A phenylalanine on a loop, directly after a pair of methionines, is the landmark of this site on the polyhydroxyalkanoic acid system protein (PHA_gran_rgn) from Aeoliella. A helical minibinder of 82 residues is set against it. Every structure and binding outcome here comes from computation, with nothing measured.

The target, possibly one domain of the full protein: MPQFNVSVPHYTTKEEASTKIRYLLEGISAKYSDKIKNLEQTFDGDRMQFSFKTLGMNVTGEGLVDDEYVTVKGNIPIAAMMFKGQIESTIKDSLVRLLKPPKA

The starting binder: SEEEEEAEEAYEERVEALEDFFINAMFDVMESVEEVAEKFGISEEEAVEMLEGVANVHPRAFQRALEELKEEYEEELEEAEQ

The predicted pose of the binder on its target:
């Protein structure tokens, strides 16, 4: 089964970066709530695990936040495998926008 | 500057709209994969292979549109810095 794997710098503390990632995933789940169901997130230090169901398929993954980077990886449902590159680009771009450094 | 913030906000709005279009199109293809698998009594993997040639054009067009938006944004930033 194909997997996505994206890593970007975060320019802040591990705690703040982790909070931003949680809000992002919750927002995506809310925005596409007719397609994304049963979102669960579990935080264990600098590691976050997530799961949700989409069109009857299970998506699971994890986020790892160290002092410099956020790394997100997970499985891509078979039905979406042809979109792997675009999924990764979208995740990367969203993370870059979310984590860009504050001014001043 | 205020001009730079306006350009950034416009860019982010356009990117989000394009991403939303792509995400919905992706879900439509995923639903088609499930329908094909059910109707023909085949696996989702086999259904993906049947549909892949038809669907590959959309991901490339999406990536191209994102690149164009980014280029336009970078040009707007350069003008705002004058």
């Amino acid at each position: 089964m194909p997997q996505f794997n994206v890593s970007v710098p975060h320019y802040t503390t591990k705690e703040e970066a982790s909070t931003k990632i949680r809000y992002l995933l919750e927002g995506i789940s809310a925005k596409y709530s007719d397609k994304i169901k049963n979102l669960e997130q579990t935080f264990d230090g600098d590691r976050m695990q997530f799961s949700f169901k989409t069109l009857g398929m299970n998506v699971t993954g994890e986020g790892l936040v160290d002092d410099e980077y956020v790394t997100v990886k997970g499985n891509i449902p078979i039905a979406a495998m042809m979109f792997k590159g675009q999924i990764e680009s979208t995740i990367k771009d969203s993370l870059v926008r979310l984590l860009k450094p504050p001014k001043a | 500057s205020e001009e730079e913030e306006e350009a950034e906000e416009a860019y982010e709005e356009r990117v989000e709209a394009l991403e939303d279009f792509f995400i919905n199109a992706m879900f439509d293809v995923m639903e088609s994969v499930e329908e094909v698998a059910e109707k023909f009594g085949i696996s989702e993997e086999e259904a993906v292979e049947m549909l892949e040639g038809v669907a590959n054009v959309h991901p490339r067009a999406f990536q191209r549109a994102l690149e164009e938006l980014k280029e336009e944004y970078e040009e707007e930033l350069e003008e705002a810095e004058q």

The binder's first helix runs past that phenylalanine, Phe83, and extends acidic side chains toward the target's Arg97 and Lys100. Its second helix lies along the target's Met81, Met82 and Gln86. Each round mutates the baseline, the best design so far.

Round one changes the binder's valine 15 to aspartate, and the predicted call is much worse. The valine, in the first helix, only grazes the target's Arg97, yet the variant has no reliable docked position. Contacts don't explain this; perhaps aspartate unsettles an already acidic helix.

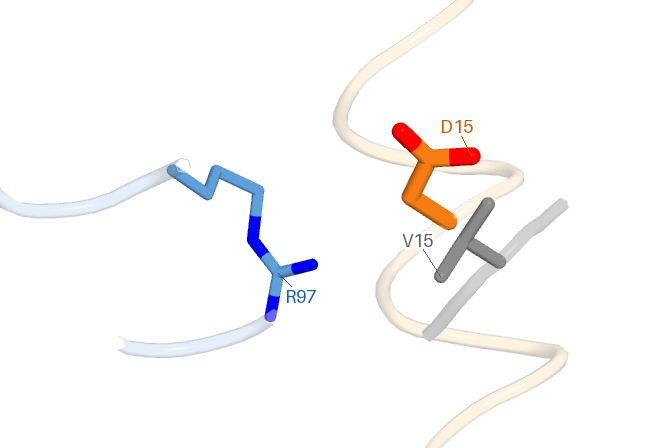
Valine 15 to aspartate near Arg97, with the old side chain gray, the new one orange and the target blue. Dashes in these pictures mark polar contacts in a single prediction; the discussion ignores those that don't recur across predictions.

Round two takes glutamate 2 to proline, glutamate 34 to glutamine and valine 48 to alanine, and the binding outlook is likely positive. Glu34 only brushed the target's Leu55 and Met57, whereas Gln34 hydrogen-bonds to the Leu55 backbone, plausibly because an amide can donate where a carboxylate cannot. The binder's Ala48 keeps contact with the target's Met81, and position 2 stays off the interface. All three enter the baseline, their contributions unseparated.

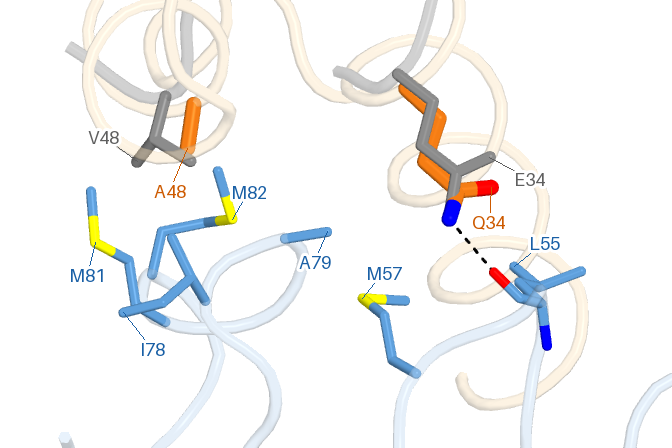
Valine 48 to alanine and glutamate 34 to glutamine, with the target's Leu55, Met57, Met81 and Met82.

Round three examines glutamate 9 to aspartate, and predicted binding is about level with the baseline. This first-helix position had no lasting contact and now forms a salt bridge with the target's Lys103. An exposed charge pair may be worth little in water. Glu9 stays.

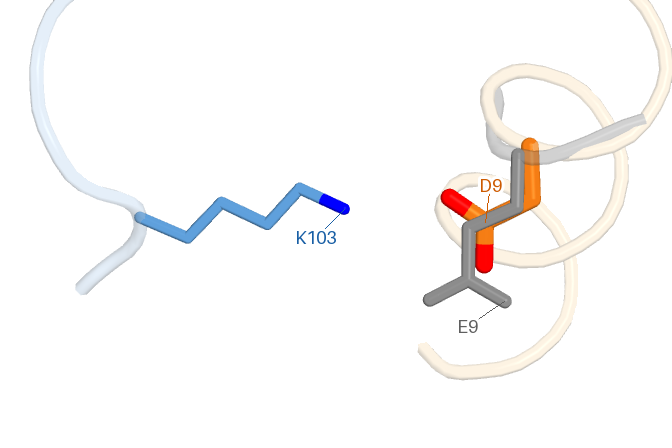
Glutamate 9 to aspartate beside the target's Lys103.

For round four, proline 59 to asparagine, the computed verdict is strongly beneficial. The proline, in the second helix, rested against the target's Gln86. Asparagine keeps that contact, reaches Phe83 and hydrogen-bonds to the backbone of Met82. A small amide probably suits this spot by pairing with exposed loop backbone, and removing proline may also ease the helix. Asn59 joins the baseline.

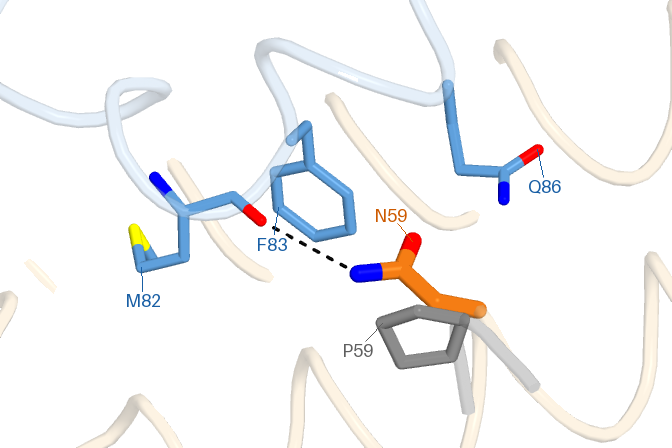
Proline 59 to asparagine among the target's Met82, Phe83 and Gln86.

Round five combines isoleucine 23 to valine, glutamate 52 to arginine and alanine 61 to aspartate, and the predicted call is better. Val23 touches the target's Tyr32 as isoleucine did, and position 61 still has no steady partner. Glu52 only skimmed the target's Met82, while Arg52 lies against it, perhaps using its long hydrocarbon stem. The three are carried forward together, with no way to credit one.

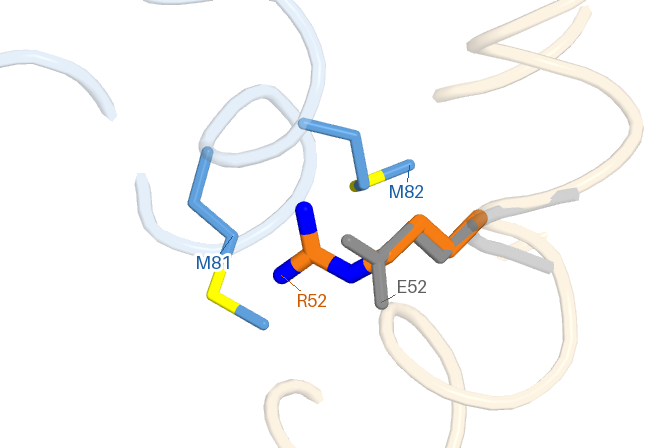
Glutamate 52 to arginine by the target's Met81 and Met82.

Round six turns phenylalanine 22 to glycine, and the binding outlook is likely very negative. The ring, on the first helix, nestled against the target's Phe83 and Gln86; glycine offers only a backbone hydrogen bond to Gln86. The binder's His58 picks up both residues, but its Asn59 loses Phe83. A missing aromatic surface and a floppier helix are the likely costs, and Phe22 stays.

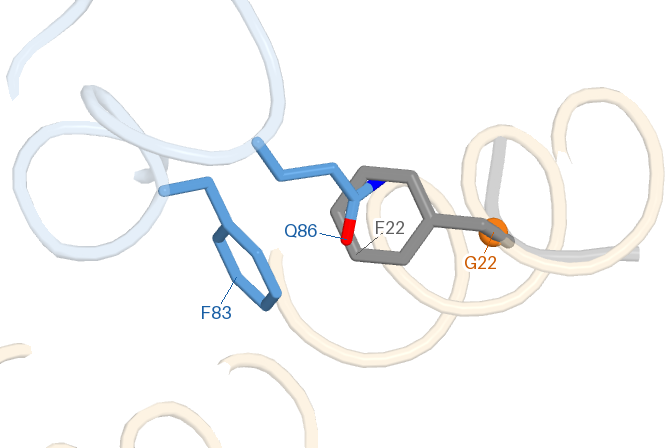
Phenylalanine 22 to glycine facing the target's Phe83 and Gln86.

Round seven tests glutamate 5 to phenylalanine, glutamate 8 to aspartate and asparagine 59 to alanine, and the prediction is a loss relative to the baseline. Position 5 gives up a faint touch on the target's Lys103, and the shorter Asp8 keeps its salt bridge to Lys103 but drops Lys100. Ala59 meets Gln86 without the hydrogen bond to Met82, which fits round four, though the blame may be shared. None is kept.

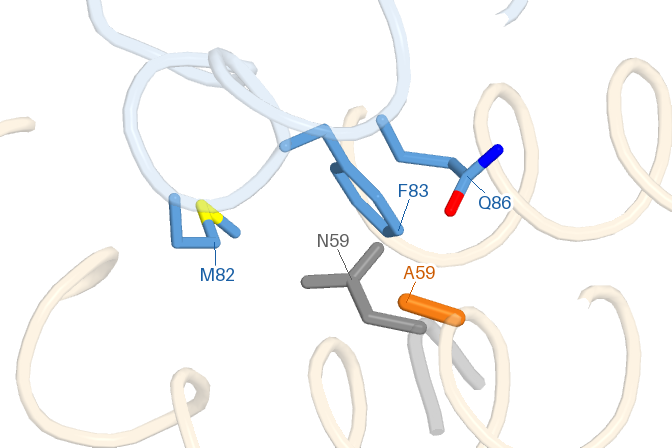
Asparagine 59 to alanine with the target's Met82, Phe83 and Gln86.

In round eight, glutamate 12 to phenylalanine, alanine 48 to tryptophan and asparagine 56 to tyrosine draw a computed verdict of strongly detrimental. The variant cannot be placed on the target with any certainty. Glu12 had paired with the target's Lys100, Ala48 sat against Met81 and Met82, and Asn56 grazed Met82. Lost charge or crowding of the methionines could be responsible, and the set is dropped.

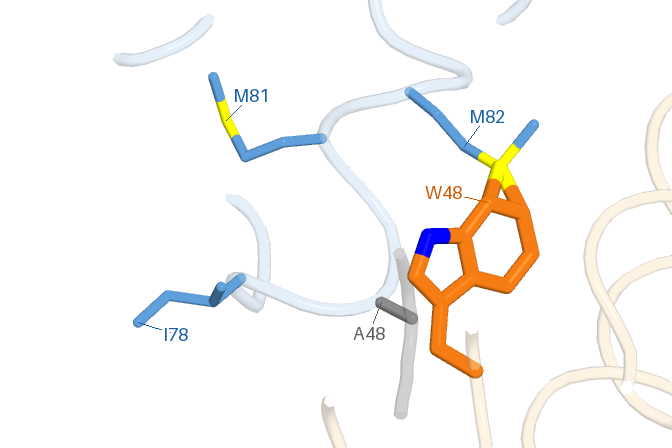
Alanine 48 to tryptophan near the target's Ile78, Met81 and Met82.

Round nine brings glutamate 31 to aspartate, arginine 52 to leucine and leucine 66 to aspartate, and the predicted call is worse. Asp31 retains the target's Leu55 and adds a salt bridge to Lys35, while Leu52 still meets Met82. Leu66 only brushed the target's Gln86, but Asp66 sits near its Asp93, so repulsion is one possible cause. The baseline stands.

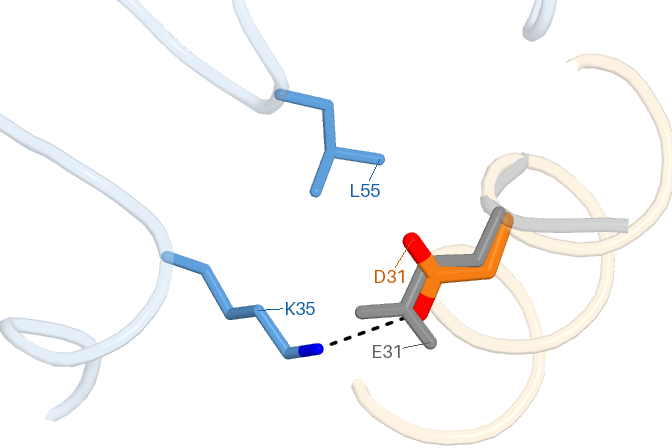
Glutamate 31 to aspartate beside the target's Lys35 and Leu55.

Round ten switches glutamate 5 to arginine, and the binding outlook is likely neutral. The glutamate made only fleeting contact with the target's Lys103, and arginine finds no steady partner. This end of the first helix seems too peripheral for the charge reversal to matter. Glu5 remains.

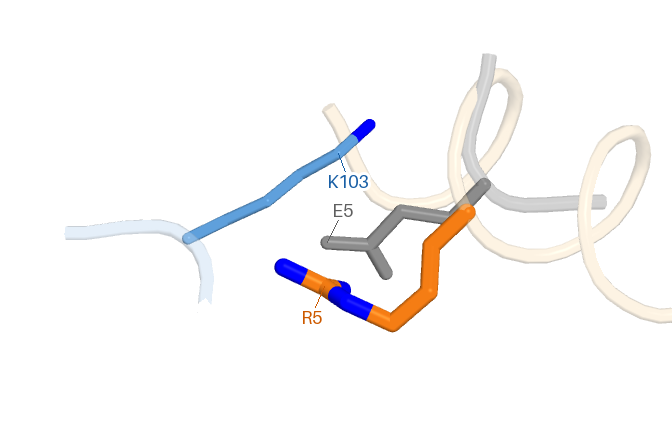
Glutamate 5 to arginine near the target's Lys103.

Round eleven examines valine 23 to tyrosine, glutamate 45 to proline and asparagine 59 to phenylalanine, and predicted binding falls far below the baseline. No trustworthy complex emerges. The original residues met the target's Tyr32, Met81 and Met82, respectively. The rings may be too bulky, phenylalanine cannot supply asparagine's hydrogen bond, and proline may distort the second helix. All are discarded.

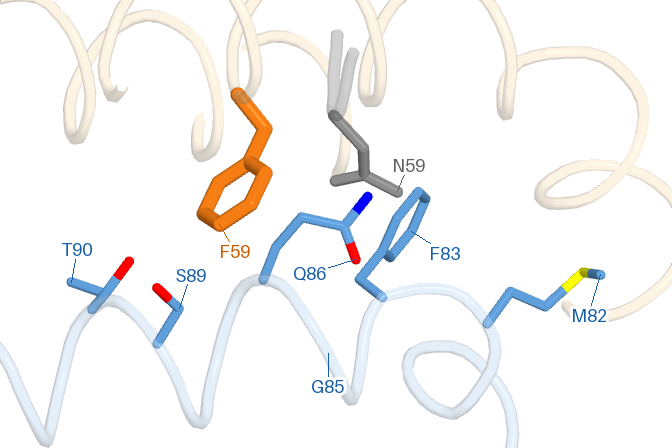
Asparagine 59 to phenylalanine with the target's Met82, Phe83 and Gln86.

For round twelve, phenylalanine 22 to serine, methionine 26 to isoleucine and valine 33 to phenylalanine, the computed verdict is heavily detrimental. Ser22 hydrogen-bonds to the target's Gln86 but leaves Phe83. Ile26 keeps Phe83 and trades Ile87 for Gln86, while Phe33 touches Ala79 as valine did. As in round six, a hydrogen bond seems a poor substitute for the ring, though here it is not the only change. Nothing carries forward.

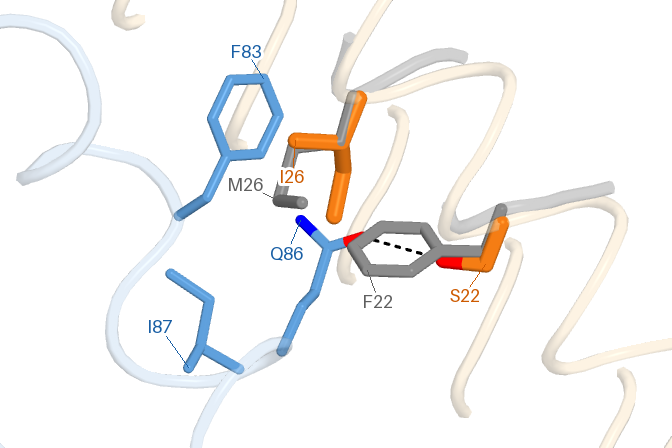
Methionine 26 to isoleucine and phenylalanine 22 to serine, with the target's Phe83, Gln86 and Ile87.

Round thirteen takes glutamate 16 to valine, methionine 26 to leucine and glutamine 34 to asparagine, and the predicted call is no real difference. Val16 forfeits a salt bridge to the target's Arg97. Leu26 preserves the contacts with Phe83 and Ile87, and Asn34 keeps the hydrogen bond to the Leu55 backbone. Similar chemistry apparently does the same job, and the baseline is unchanged.

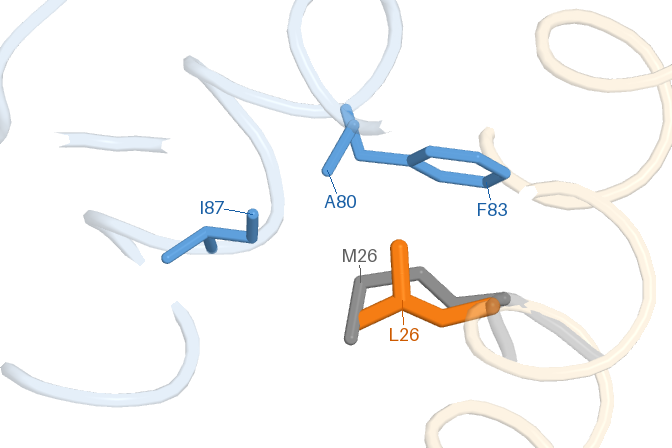
Methionine 26 to leucine among the target's Ala80, Phe83 and Ile87.

Round fourteen changes glutamate 12 to aspartate, methionine 26 to phenylalanine and methionine 30 to glutamine, and the binding outlook is likely far poorer. The variant has no dependable placement. Glu12 had reached the target's Arg97 and Lys100, Met26 its Phe83 and Ile87, and Met30 its Leu55, Ala79 and Ala80. A shorter acid, a rigid ring or a polar group amid nonpolar neighbors could each be at fault. None is adopted.

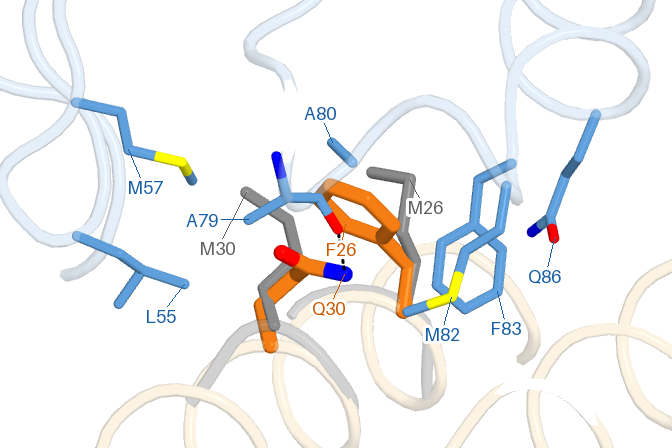
Methionine 30 to glutamine and methionine 26 to phenylalanine, with the target's Leu55, Ala79, Ala80 and Phe83.

Round fifteen tests valine 29 to arginine, arginine 52 to valine and alanine 55 to methionine, and the prediction is a large loss. The binder's Arg29 and Met55 still touch the target's Phe83, but Val52 no longer reaches Met82. Farther off, the binder's Glu12 and Glu16 both lose Arg97, suggesting that the larger side chains shift the whole binder. The baseline holds.

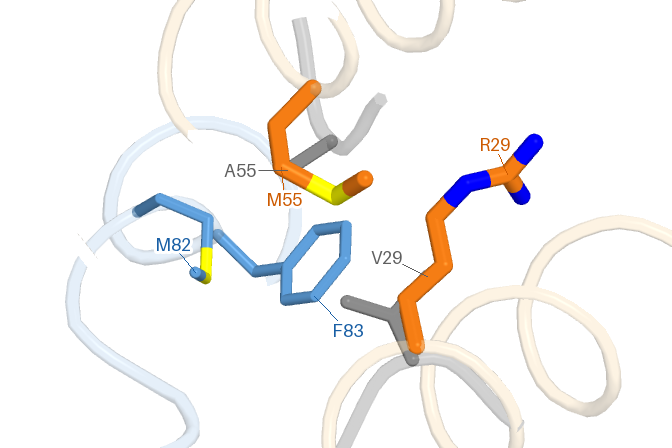
Alanine 55 to methionine and valine 29 to arginine around the target's Met82 and Phe83.

In round sixteen, glutamate 8 to tryptophan, phenylalanine 27 to arginine and leucine 51 to valine receive a computed verdict of sharply detrimental. No convincing bound arrangement is found. Glu8 had paired with the target's Lys100 and Lys103, Phe27 lay against Tyr32 and Lys35, and Leu51 skimmed Met82. Removing an acid and adding a base near lysines could both hurt, and the mutations are set aside.

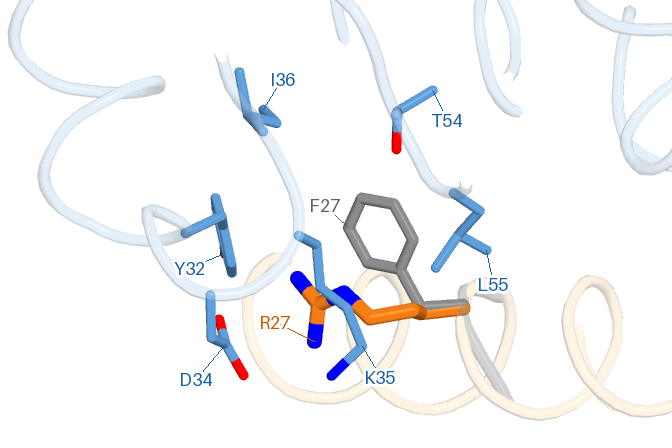
Phenylalanine 27 to arginine, overlaid on the earlier design's pose, with the target's Tyr32, Lys35 and Leu55.

Round seventeen makes aspartate 20 to tryptophan, glutamine 34 to leucine and arginine 52 to leucine, and the predicted call is worse. Trp20 touches the target's Lys31 and Tyr32 but loses aspartate's salt bridge and hydrogen bond to them. Leu34 swaps its backbone hydrogen bond for nonpolar contact with the target's Leu55, Met57 and Ala79, while Leu52 keeps Met82. Greasy surface apparently fails to repay the lost polar pairings, so none is kept.

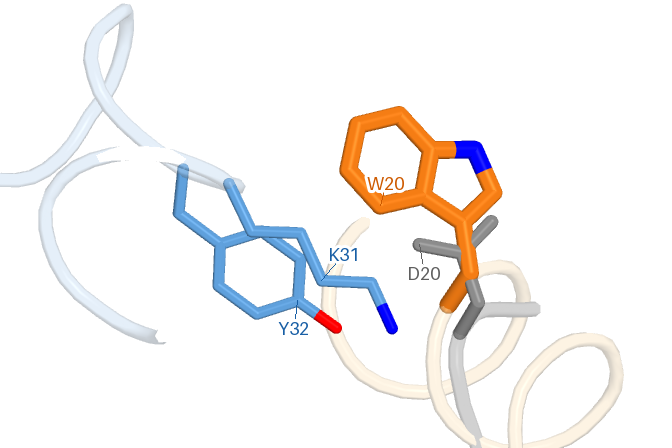
Aspartate 20 to tryptophan beside the target's Lys31 and Tyr32.

The best design overall is the one from round five, with a confidently modeled interface and far better predicted binding than the start. It carries Pro2, Val23, Gln34, Ala48, Arg52, Asn59 and Asp61.

Its sequence: SPEEEEAEEAYEERVEALEDFFVNAMFDVMESVQEVAEKFGISEEEAAEMLRGVANVHNRDFQRALEELKEEYEEELEEAEQ

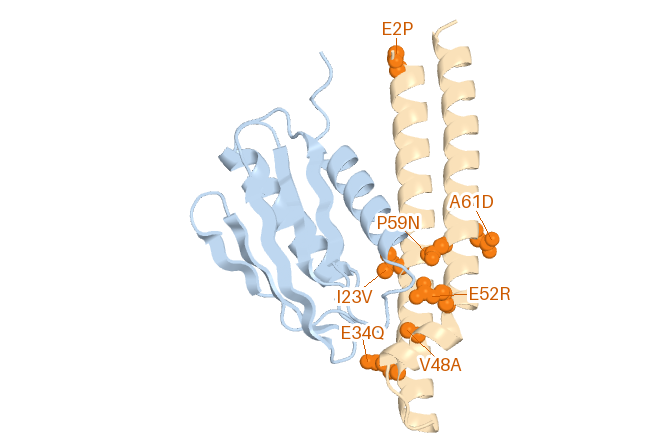
The final complex, target pale blue and binder pale orange, with side chains that differ from the start as orange spheres.

The predictions favor a nonpolar cradle around the target's Phe83: an aromatic ring at binder position 22, methionine or leucine at 26, and small side chains at 29 and 55, with Met30 covering the target's Leu55 and Ala79. They also favor amides that pair with target backbone, asparagine at 59 for Met82 and glutamine or asparagine at 34 for Leu55. Only positions 22 and 59 among these were tested alone, so the rest is more tentative.

Around that core, the favored design keeps acids at 8, 12, 19 and 20 facing the target's lysines and Arg97, Phe27 against its Tyr32, and a small Ala48 and long Arg52 by its methionines. The predictions argue against shrinking Phe22 or putting aspartate at 15 and, less directly, against bulky rings at 48 or 59 and an acid near the target's Asp93. Adjusting the charged residues at 5 and 9 is expected to gain little.